# Reshaping a nanobody interface, mutant by mutant

The target is a YgjP-like metallopeptidase domain-containing protein from Johnsonella ignava.

Target sequence: MSKYNETEFIKLDSFYTKDIIYGWIHGTGGVLFRQKLSRWANIMGVHFNRACVKDLSSRWGSCSSNKNLNFCCKIFLLPESLADYIMVHELAHLRYLNHSQKFWDMVSTYIPDYKQRRNELKKYI

Starting nanobody, numbered sequentially rather than by an antibody scheme: QVQLVESGGGLVQAGDSLRLSCAASGRTDSINFMGWFRQAPGKERERVASILWSFGGTDYADSVKGRFTISRDNAKRTLYLQMNTLKPEDTAVYYCAAIDRGFELYWGQGTQVTVSS

The two are predicted to dock like this:
């Protein structure tokens, strides 16, 4: 996986790929994403301060100690099962900031096959 | 490699319907996005409709909402665009687009749609 500065890395992609993703972020895709994220948060019994979708270069998501979530905009291009895993992963950080056993126990409660999904996610980027 | 072949374009009159098809071949198991774009003479290529893989939604340009319907047949790896109530402003070359697992964008050769008044 390439390690670049998020704010300075602009993959020299087609203008149209960027246009597709941008349209989803600011339209129906953004709404559906936030609805699904909120449903997972309710199911998991956690609360977050805010969630943003950004062009992240080195990770699919992040969770700060201030309960702010960030997600890579390419999440819209993933199969739903992988997007769900990423959401549950970051939501679990609202309870356990480190990848402790308790963190993985929480993830496995909601996505029992998370190991398979994590391995499949490696095929992207 | 992914190859896209559009079909179903033609010359029709305003108010008519057309159905476009886009057949995908090659490494179709790596496709995570398909959608339709169009380009009218002297204009930039614009997004028409797309299917959102992760969240099961569809996206449409404002100019085609309520008239066009995008759909797919996953078994055949075929994308469709049903175009109803066609207007002269819909005249364009229509392109199928796909994005693979590596986020590479692929285009078909296009199919001409001409709507006369």
């Amino acid at each position: 996986m390439s390690k670049y500065n998020e704010t300075e890395f602009i993959k020299l992609d087609s203008f149209y790929t960027k246009d597709i993703i941008y349209g989803w972020i600011h339209g129906t895709g953004g709404v559906l994403f936030r609805q699904k994220l909120s449903r997972w948060a309710n199911i998991m019994g956690v609360h977050f301060n805010r969630a943003c979708v950004k062009d992240l270069s080195s990770r699919w998501g992040s969770c700060s100690s201030n309960k702010n979530l960030n997600f890579c905009c390419k999440i819209f291009l993933l199969p739903e099962s992988l997007a769900d895993y990423i959401m549950v992963h970051e939501l679990a950080h609202l309870r356990y900031l480190n990848h402790s056993q308790k963190f993985w126990d929480m993830v496995s409660t909601y996505i029992p096959d998370y190991k398979q999904r994590r391995n499949e996610l490696k095929k992207y980027i | 490699q992914v190859q896209l072949v559009e079909s179903g374009g033609g010359l029709v009159q305003a108010g008519d319907s057309l159905r476009l098809s886009c057949a995908a071949s090659g490494r179709t198991d790596s496709i995570n996005f398909m959608g339709w774009f169009r380009q009218a003479p002297g204009k930039e290529r614009e997004r028409v409709a797309s299917i959102l893989w992760s969240f099961g939604g569809t996206d449409y340009a404002d100019s085609v909402k309520g008239r066009f319907t995008i759909s797919r047949d996953n078994a055949k790896r075929t994308l469709y665009l049903q175009m109803n109530t066609l207007k002269p402003e819909d005249t364009a070359v229509y392109y199928c687009a796909a994005i693979d697992r590596g986020f590479e964008l692929y285009w078909g050769q296009g199919t001409q749609v001409t709507v006369s008044s």

Every structure and binding outcome here is computed, not measured.

## Mutant 1

Tighter or looser binding after L52S, D59E and F103H?

Prediction: Tighter, making this the current lead. In CDR2, Ser52 keeps target Trp24 but gives up Phe76, while the longer Glu59 reaches target Gly23 and Gly27 as well as Trp24. In CDR3, His103 trades target Ile125 for Leu12. Binder Phe33 gains target Ile21 and Phe76. The smaller residue 52 may let its neighbours settle closer, though no replacement is tested alone.

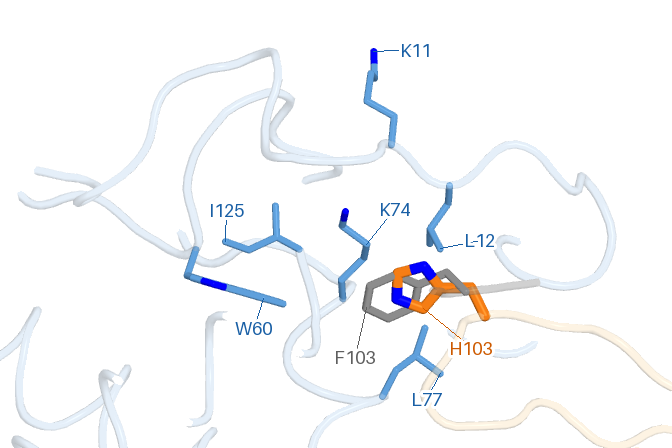
F103H near target Leu12, Lys74 and Leu77, with the old side chain gray, the new one orange and target residues blue. Here and below, any dashes link polar atoms that lie close in one sampled model; the text counts only contacts that most of the models share.

## Mutant 2

Do S50Y, S54N, G56D and R101S strengthen or weaken the complex?

Prediction: They weaken it, so the lead stays. Tyr50 and Asn54 add hydrogen bonds to the target backbone, while Ser101 loses target Pro79. Bonds from the binder's backbone at 56–58 to target Trp24 and Thr28 are lost, perhaps because this stretch needs glycine's flexibility at 56.

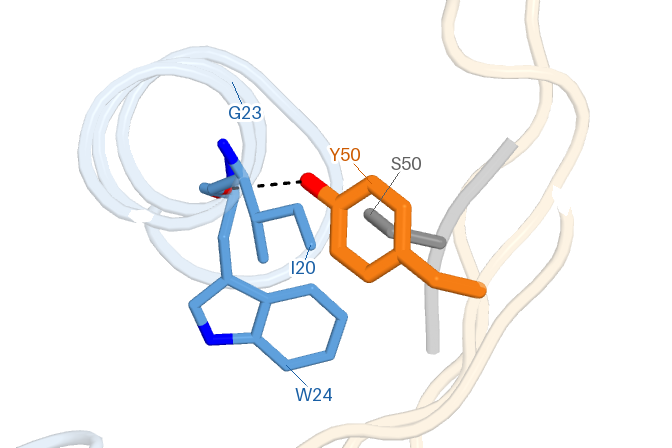
S50Y beside target Ile20, Gly23 and Trp24.

## Mutant 3

Are S50Y, F55L and G57D together affinity-enhancing, affinity-reducing or affinity-neutral?

Prediction: Strongly affinity-reducing. In the current lead, Phe55 lies against target Trp24, Phe76 and Ala83, and Gly57's backbone bonds to Trp24. The mutant cannot be placed reliably, so harm from removing a ring and adding a charge here is only an inference.

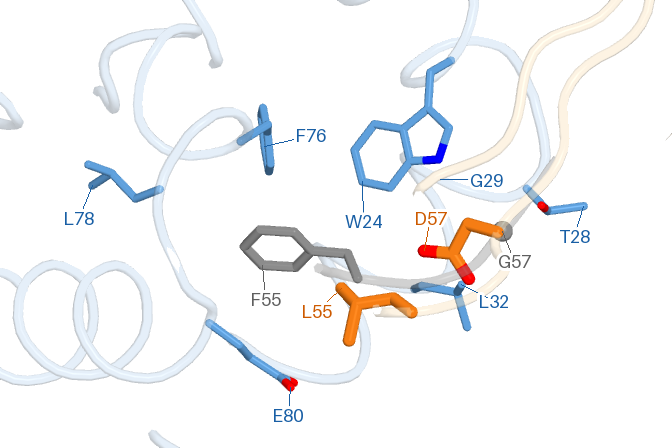
F55L and G57D overlaid on the lead's pose, near target Trp24, Thr28 and Phe76.

## Mutant 4

Tighter or looser binding after F33Y and S54N?

Prediction: Much looser. Tyr33 in CDR1 bonds to the backbone of target Phe76 but loses Ile21, and Asn54 meets target Pro79. Binder residues 56–58 again lose backbone bonds. The added hydroxyl may sit poorly among Phe33's nonpolar partners.

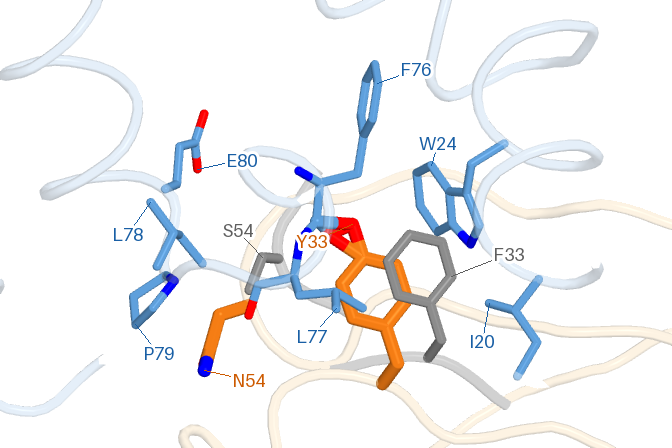
F33Y and S54N with target Ile20, Trp24, Phe76 and Pro79.

## Mutant 5

Do N32E, E59Y and R101F strengthen or weaken the complex?

Prediction: They weaken it greatly. In the lead, Asn32 bonds to the backbone of target Leu77, Glu59 lies along the target's Trp24 helix, and Arg101 rests on target Pro79 and Tyr124. No dependable arrangement emerges to show which change hurts.

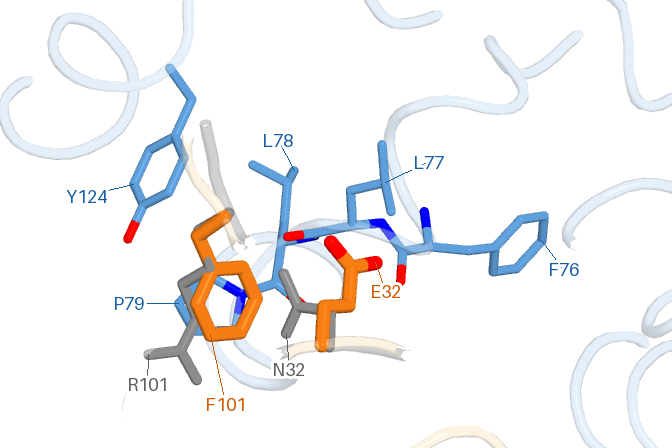
N32E and R101F overlaid on the lead's pose, near target Leu77, Pro79 and Tyr124.

## Mutant 6

Is the combination F33P, S50L, F55D and G57A affinity-enhancing, affinity-reducing or affinity-neutral?

Prediction: Sharply affinity-reducing. Both replaced phenylalanines contact target Trp24 and Phe76 in the lead. The new contacts are uncertain, but proline and a charged aspartate are probably poor cover for that aromatic surface.

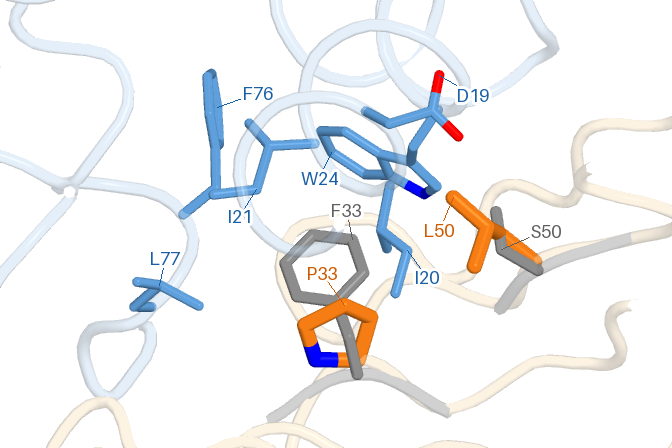
F33P and S50L overlaid on the lead's pose, near target Ile20, Trp24 and Phe76.

## Mutant 7

Tighter or looser binding after N32I and S52L?

Prediction: Much looser. Ile32 reaches target Tyr124 but loses asparagine's bond to Leu77, and Leu52 regains target Phe76. The nanobody shifts, and its Phe33 leaves target Ile21, Phe76 and Leu77. Bulkier neighbours may be displacing this ring.

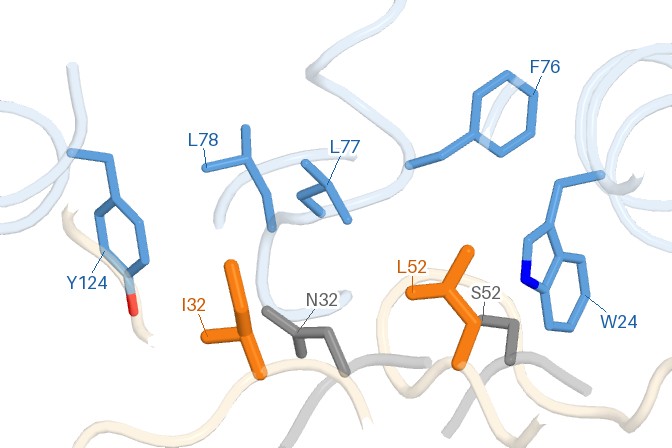
N32I and S52L with target Trp24, Phe76, Leu77 and Tyr124.

## Mutant 8

Do N32V and E59V strengthen or weaken the complex?

Prediction: They weaken it greatly. Val32 touches target Leu77 without the hydrogen bond, and Val59 falls short of target Gly27. Binder Phe33 loses target Ile21, while binder Arg47 and Gly57 lose hydrogen bonds. Valine's branching close to the backbone may fit badly at either site.

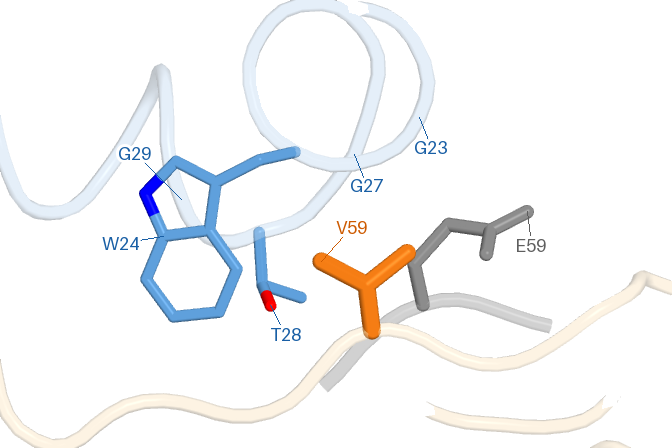
E59V beside target Gly23, Trp24 and Gly27.

## Mutant 9

Are S52F and L105D together affinity-enhancing, affinity-reducing or affinity-neutral?

Prediction: Strongly affinity-reducing. In the lead, Ser52 sits against target Trp24, and CDR3's Leu105 against target Tyr16. Crowding at the first site or charge at the second could be responsible, but the model is too uncertain to tell.

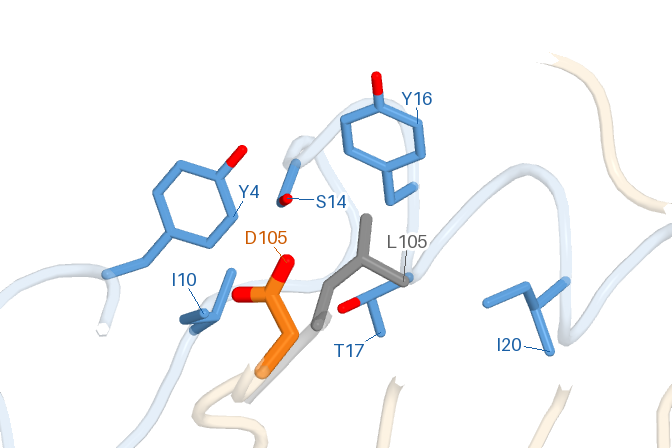
L105D near target Tyr16, Thr17 and Ile20.

## Mutant 10

Tighter or looser binding after S52Y, G57S, T58S and E59D?

Prediction: Far looser. In the lead, these CDR2 residues meet the target between Gly23 and Thr28, partly through backbone bonds. No trustworthy complex is modelled; a large ring at 52 or the loss of Gly57 may spoil that close approach.

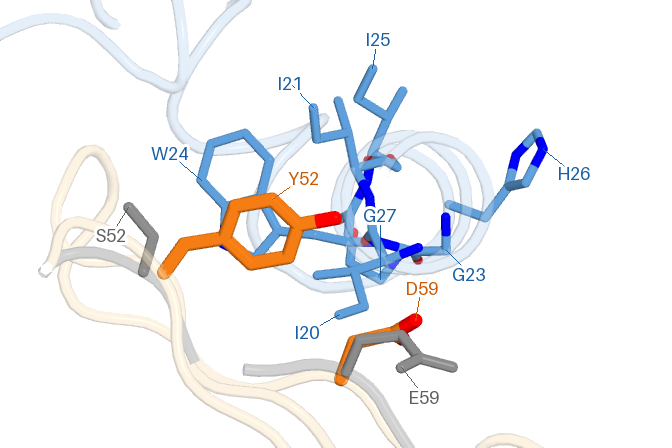
E59D and S52Y overlaid on the lead's pose, near target Gly23, Trp24 and Gly27.

## Mutant 11

Do F33Y, S52I and G57S strengthen or weaken the complex?

Prediction: They weaken it. Of Phe33's broad contacts, Tyr33 retains only target Ile20. Ile52 and Ser57 touch target Trp24, and binder Glu59 gains bonds to the target backbone, but binder Gly56 and Thr58 lose backbone bonds. The gains apparently fail to offset the losses.

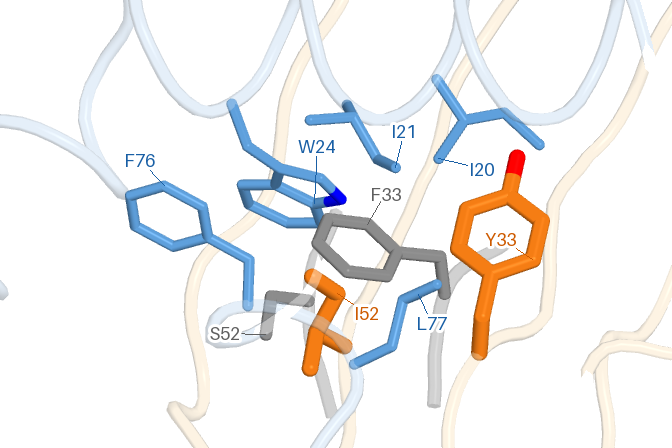
F33Y and S52I with target Ile20, Trp24 and Phe76.

## Mutant 12

Is the set S50F, E59L, I99T and H103M affinity-enhancing, affinity-reducing or affinity-neutral?

Prediction: Affinity-reducing. Thr99 only grazes target Thr17, Ile20 and Leu77, where isoleucine sits snugly, and Leu59 keeps only target Trp24. Phe50 meets target Ile20, and Met103 swaps target Leu12 for Thr17 and Ile125. Poorer packing at 99 and lost backbone bonds at binder 57 and 58 may outweigh these additions.

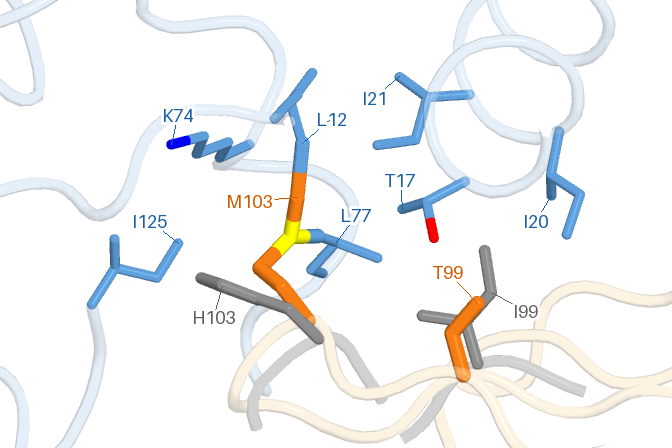
H103M and I99T with target Thr17, Ile20, Lys74 and Leu77.

## Mutant 13

Tighter or looser binding after W53A and H103F?

Prediction: Neither, really, and the lead is unchanged. Binder Trp53 has no lasting contact to lose. Phe103 exchanges target Leu12 for Tyr124 and Ile125, and as the nanobody shifts, its Asn32 moves from target Leu77 to Tyr124. The trades seem to cancel.

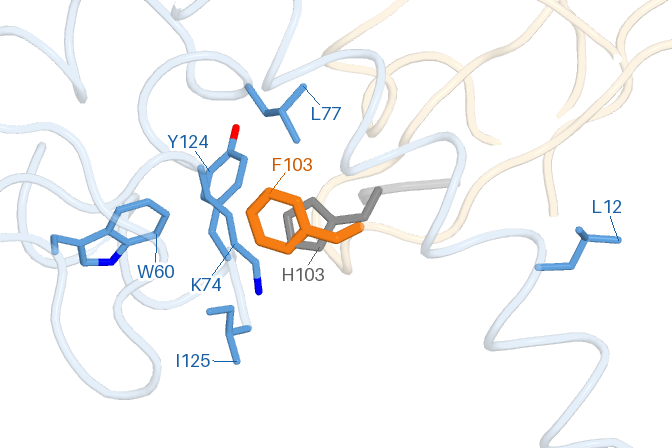
H103F among target Leu12, Lys74, Leu77, Tyr124 and Ile125.

## Mutant 14

Do F33H and F55R strengthen or weaken the complex?

Prediction: They weaken it severely. The rings covering target Trp24 and Phe76 give way to polar histidine and charged arginine. The mutant finds no convincing fit, which suggests that at least one of these sites needs hydrophobic cover.

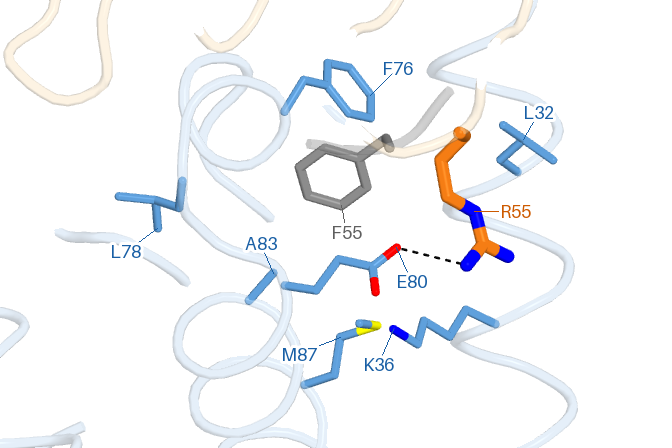
F55R near target Leu32, Lys36, Phe76 and Glu80.

## Mutant 15

Are N32A and R101S together affinity-enhancing, affinity-reducing or affinity-neutral?

Prediction: Affinity-enhancing, and both enter the current lead. Ala32 still touches target Leu77 without a hydrogen bond. Ser101 merely brushes target Leu77 and Tyr124, whereas arginine leans on Pro79 and Tyr124. The contacts do not explain the gain. Removing a positive charge may help, since in the starting design Arg101 lies near target Lys123.

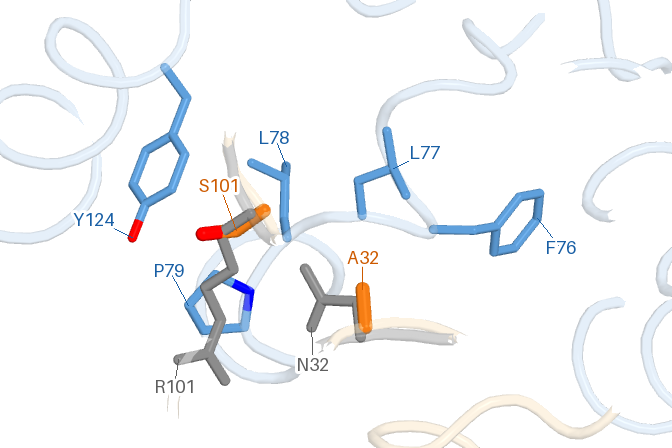
N32A and R101S with target Leu77, Pro79 and Tyr124.

## Mutant 16

Tighter or looser binding after W53L, T58Y, E59A and G102S?

Prediction: Tighter, and all four join the current lead. Tyr58 preserves the backbone bonds to target Thr28 and adds packing against it. Ala59 largely withdraws from target Gly23, Trp24 and Gly27, while binder positions 53 and 102 make no stable contact before or after. The tyrosine ring plausibly contributes, but its effect is not isolated.

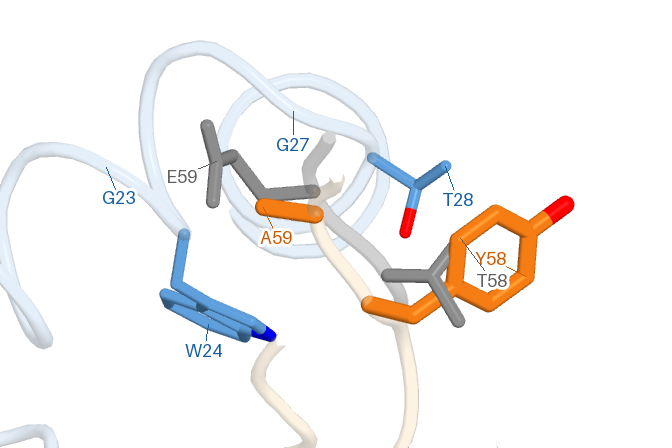
T58Y and E59A beside target Gly23, Trp24, Gly27 and Thr28.

## Mutant 17

Do A32Y, F33I, I99L and L105S strengthen or weaken the complex?

Prediction: They weaken it greatly and are dropped. The lead's residues here cover a largely hydrophobic target surface that includes Tyr16, Ile20, Trp24 and Leu77. Reshaping so much of that fit probably disrupts it, though the mutant's placement is too doubtful to assign blame.

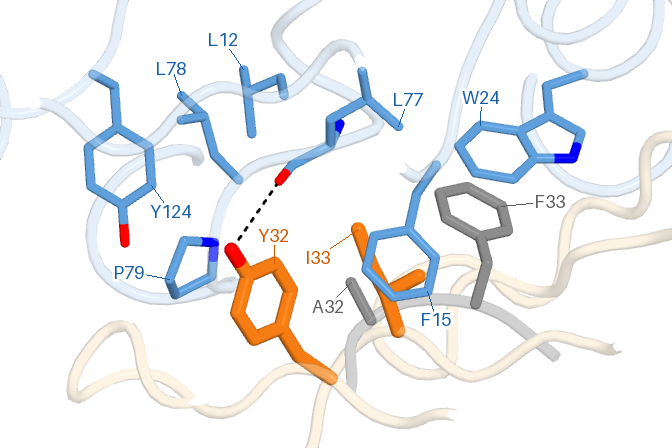
F33I and A32Y near target Trp24, Leu77 and Tyr124.

## What does this target want from a binder?

The best design is mutant 16, which also builds on mutants 1 and 15 and is predicted to bind far better than the starting nanobody.

Final sequence: QVQLVESGGGLVQAGDSLRLSCAASGRTDSIAFMGWFRQAPGKERERVASISLSFGGYAYADSVKGRFTISRDNAKRTLYLQMNTLKPEDTAVYYCAAIDSSHELYWGQGTQVTVSS

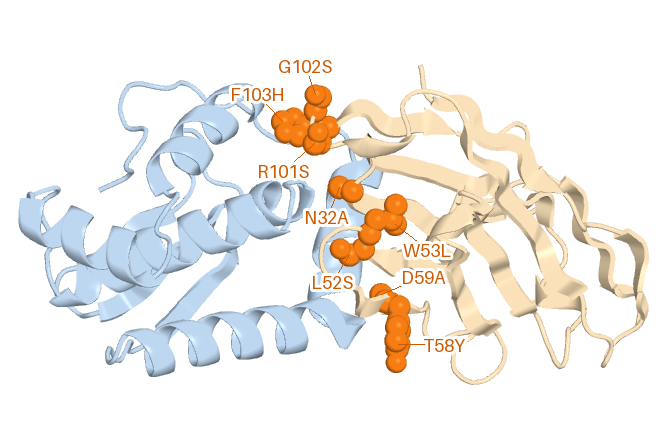
The final complex, with the target pale blue, the binder pale orange and side chains that differ from the start as orange spheres.

The predictions favor hydrophobic cover for the target's helices. Binder Phe33 spans target Ile20, Ile21, Trp24, Phe76 and Leu77, with binder Phe55 sharing Trp24 and Phe76. Binder Ile99 covers target Thr17 and Ile20, while Leu105 joins framework Phe37, Arg45 and Trp107 around target Tyr16. Framework Arg47 forms a salt bridge with target Asp19.

They also favor a CDR2 that lies close to the target, with a small Ser52, glycines at 56 and 57, and Tyr58 bonded through its backbone to target Thr28. Small side chains suit binder positions 32, 59 and 101, while 53 and 103 appear to allow some variety.

Although replacements are only tested in groups, the predictions argue against replacing Phe33 or Phe55, adding bulk at 50 or 52, placing branched or large residues at 32, or making 99 or 105 polar. New side-chain contacts seem a poor exchange for CDR2's backbone bonds to target Trp24 and Thr28.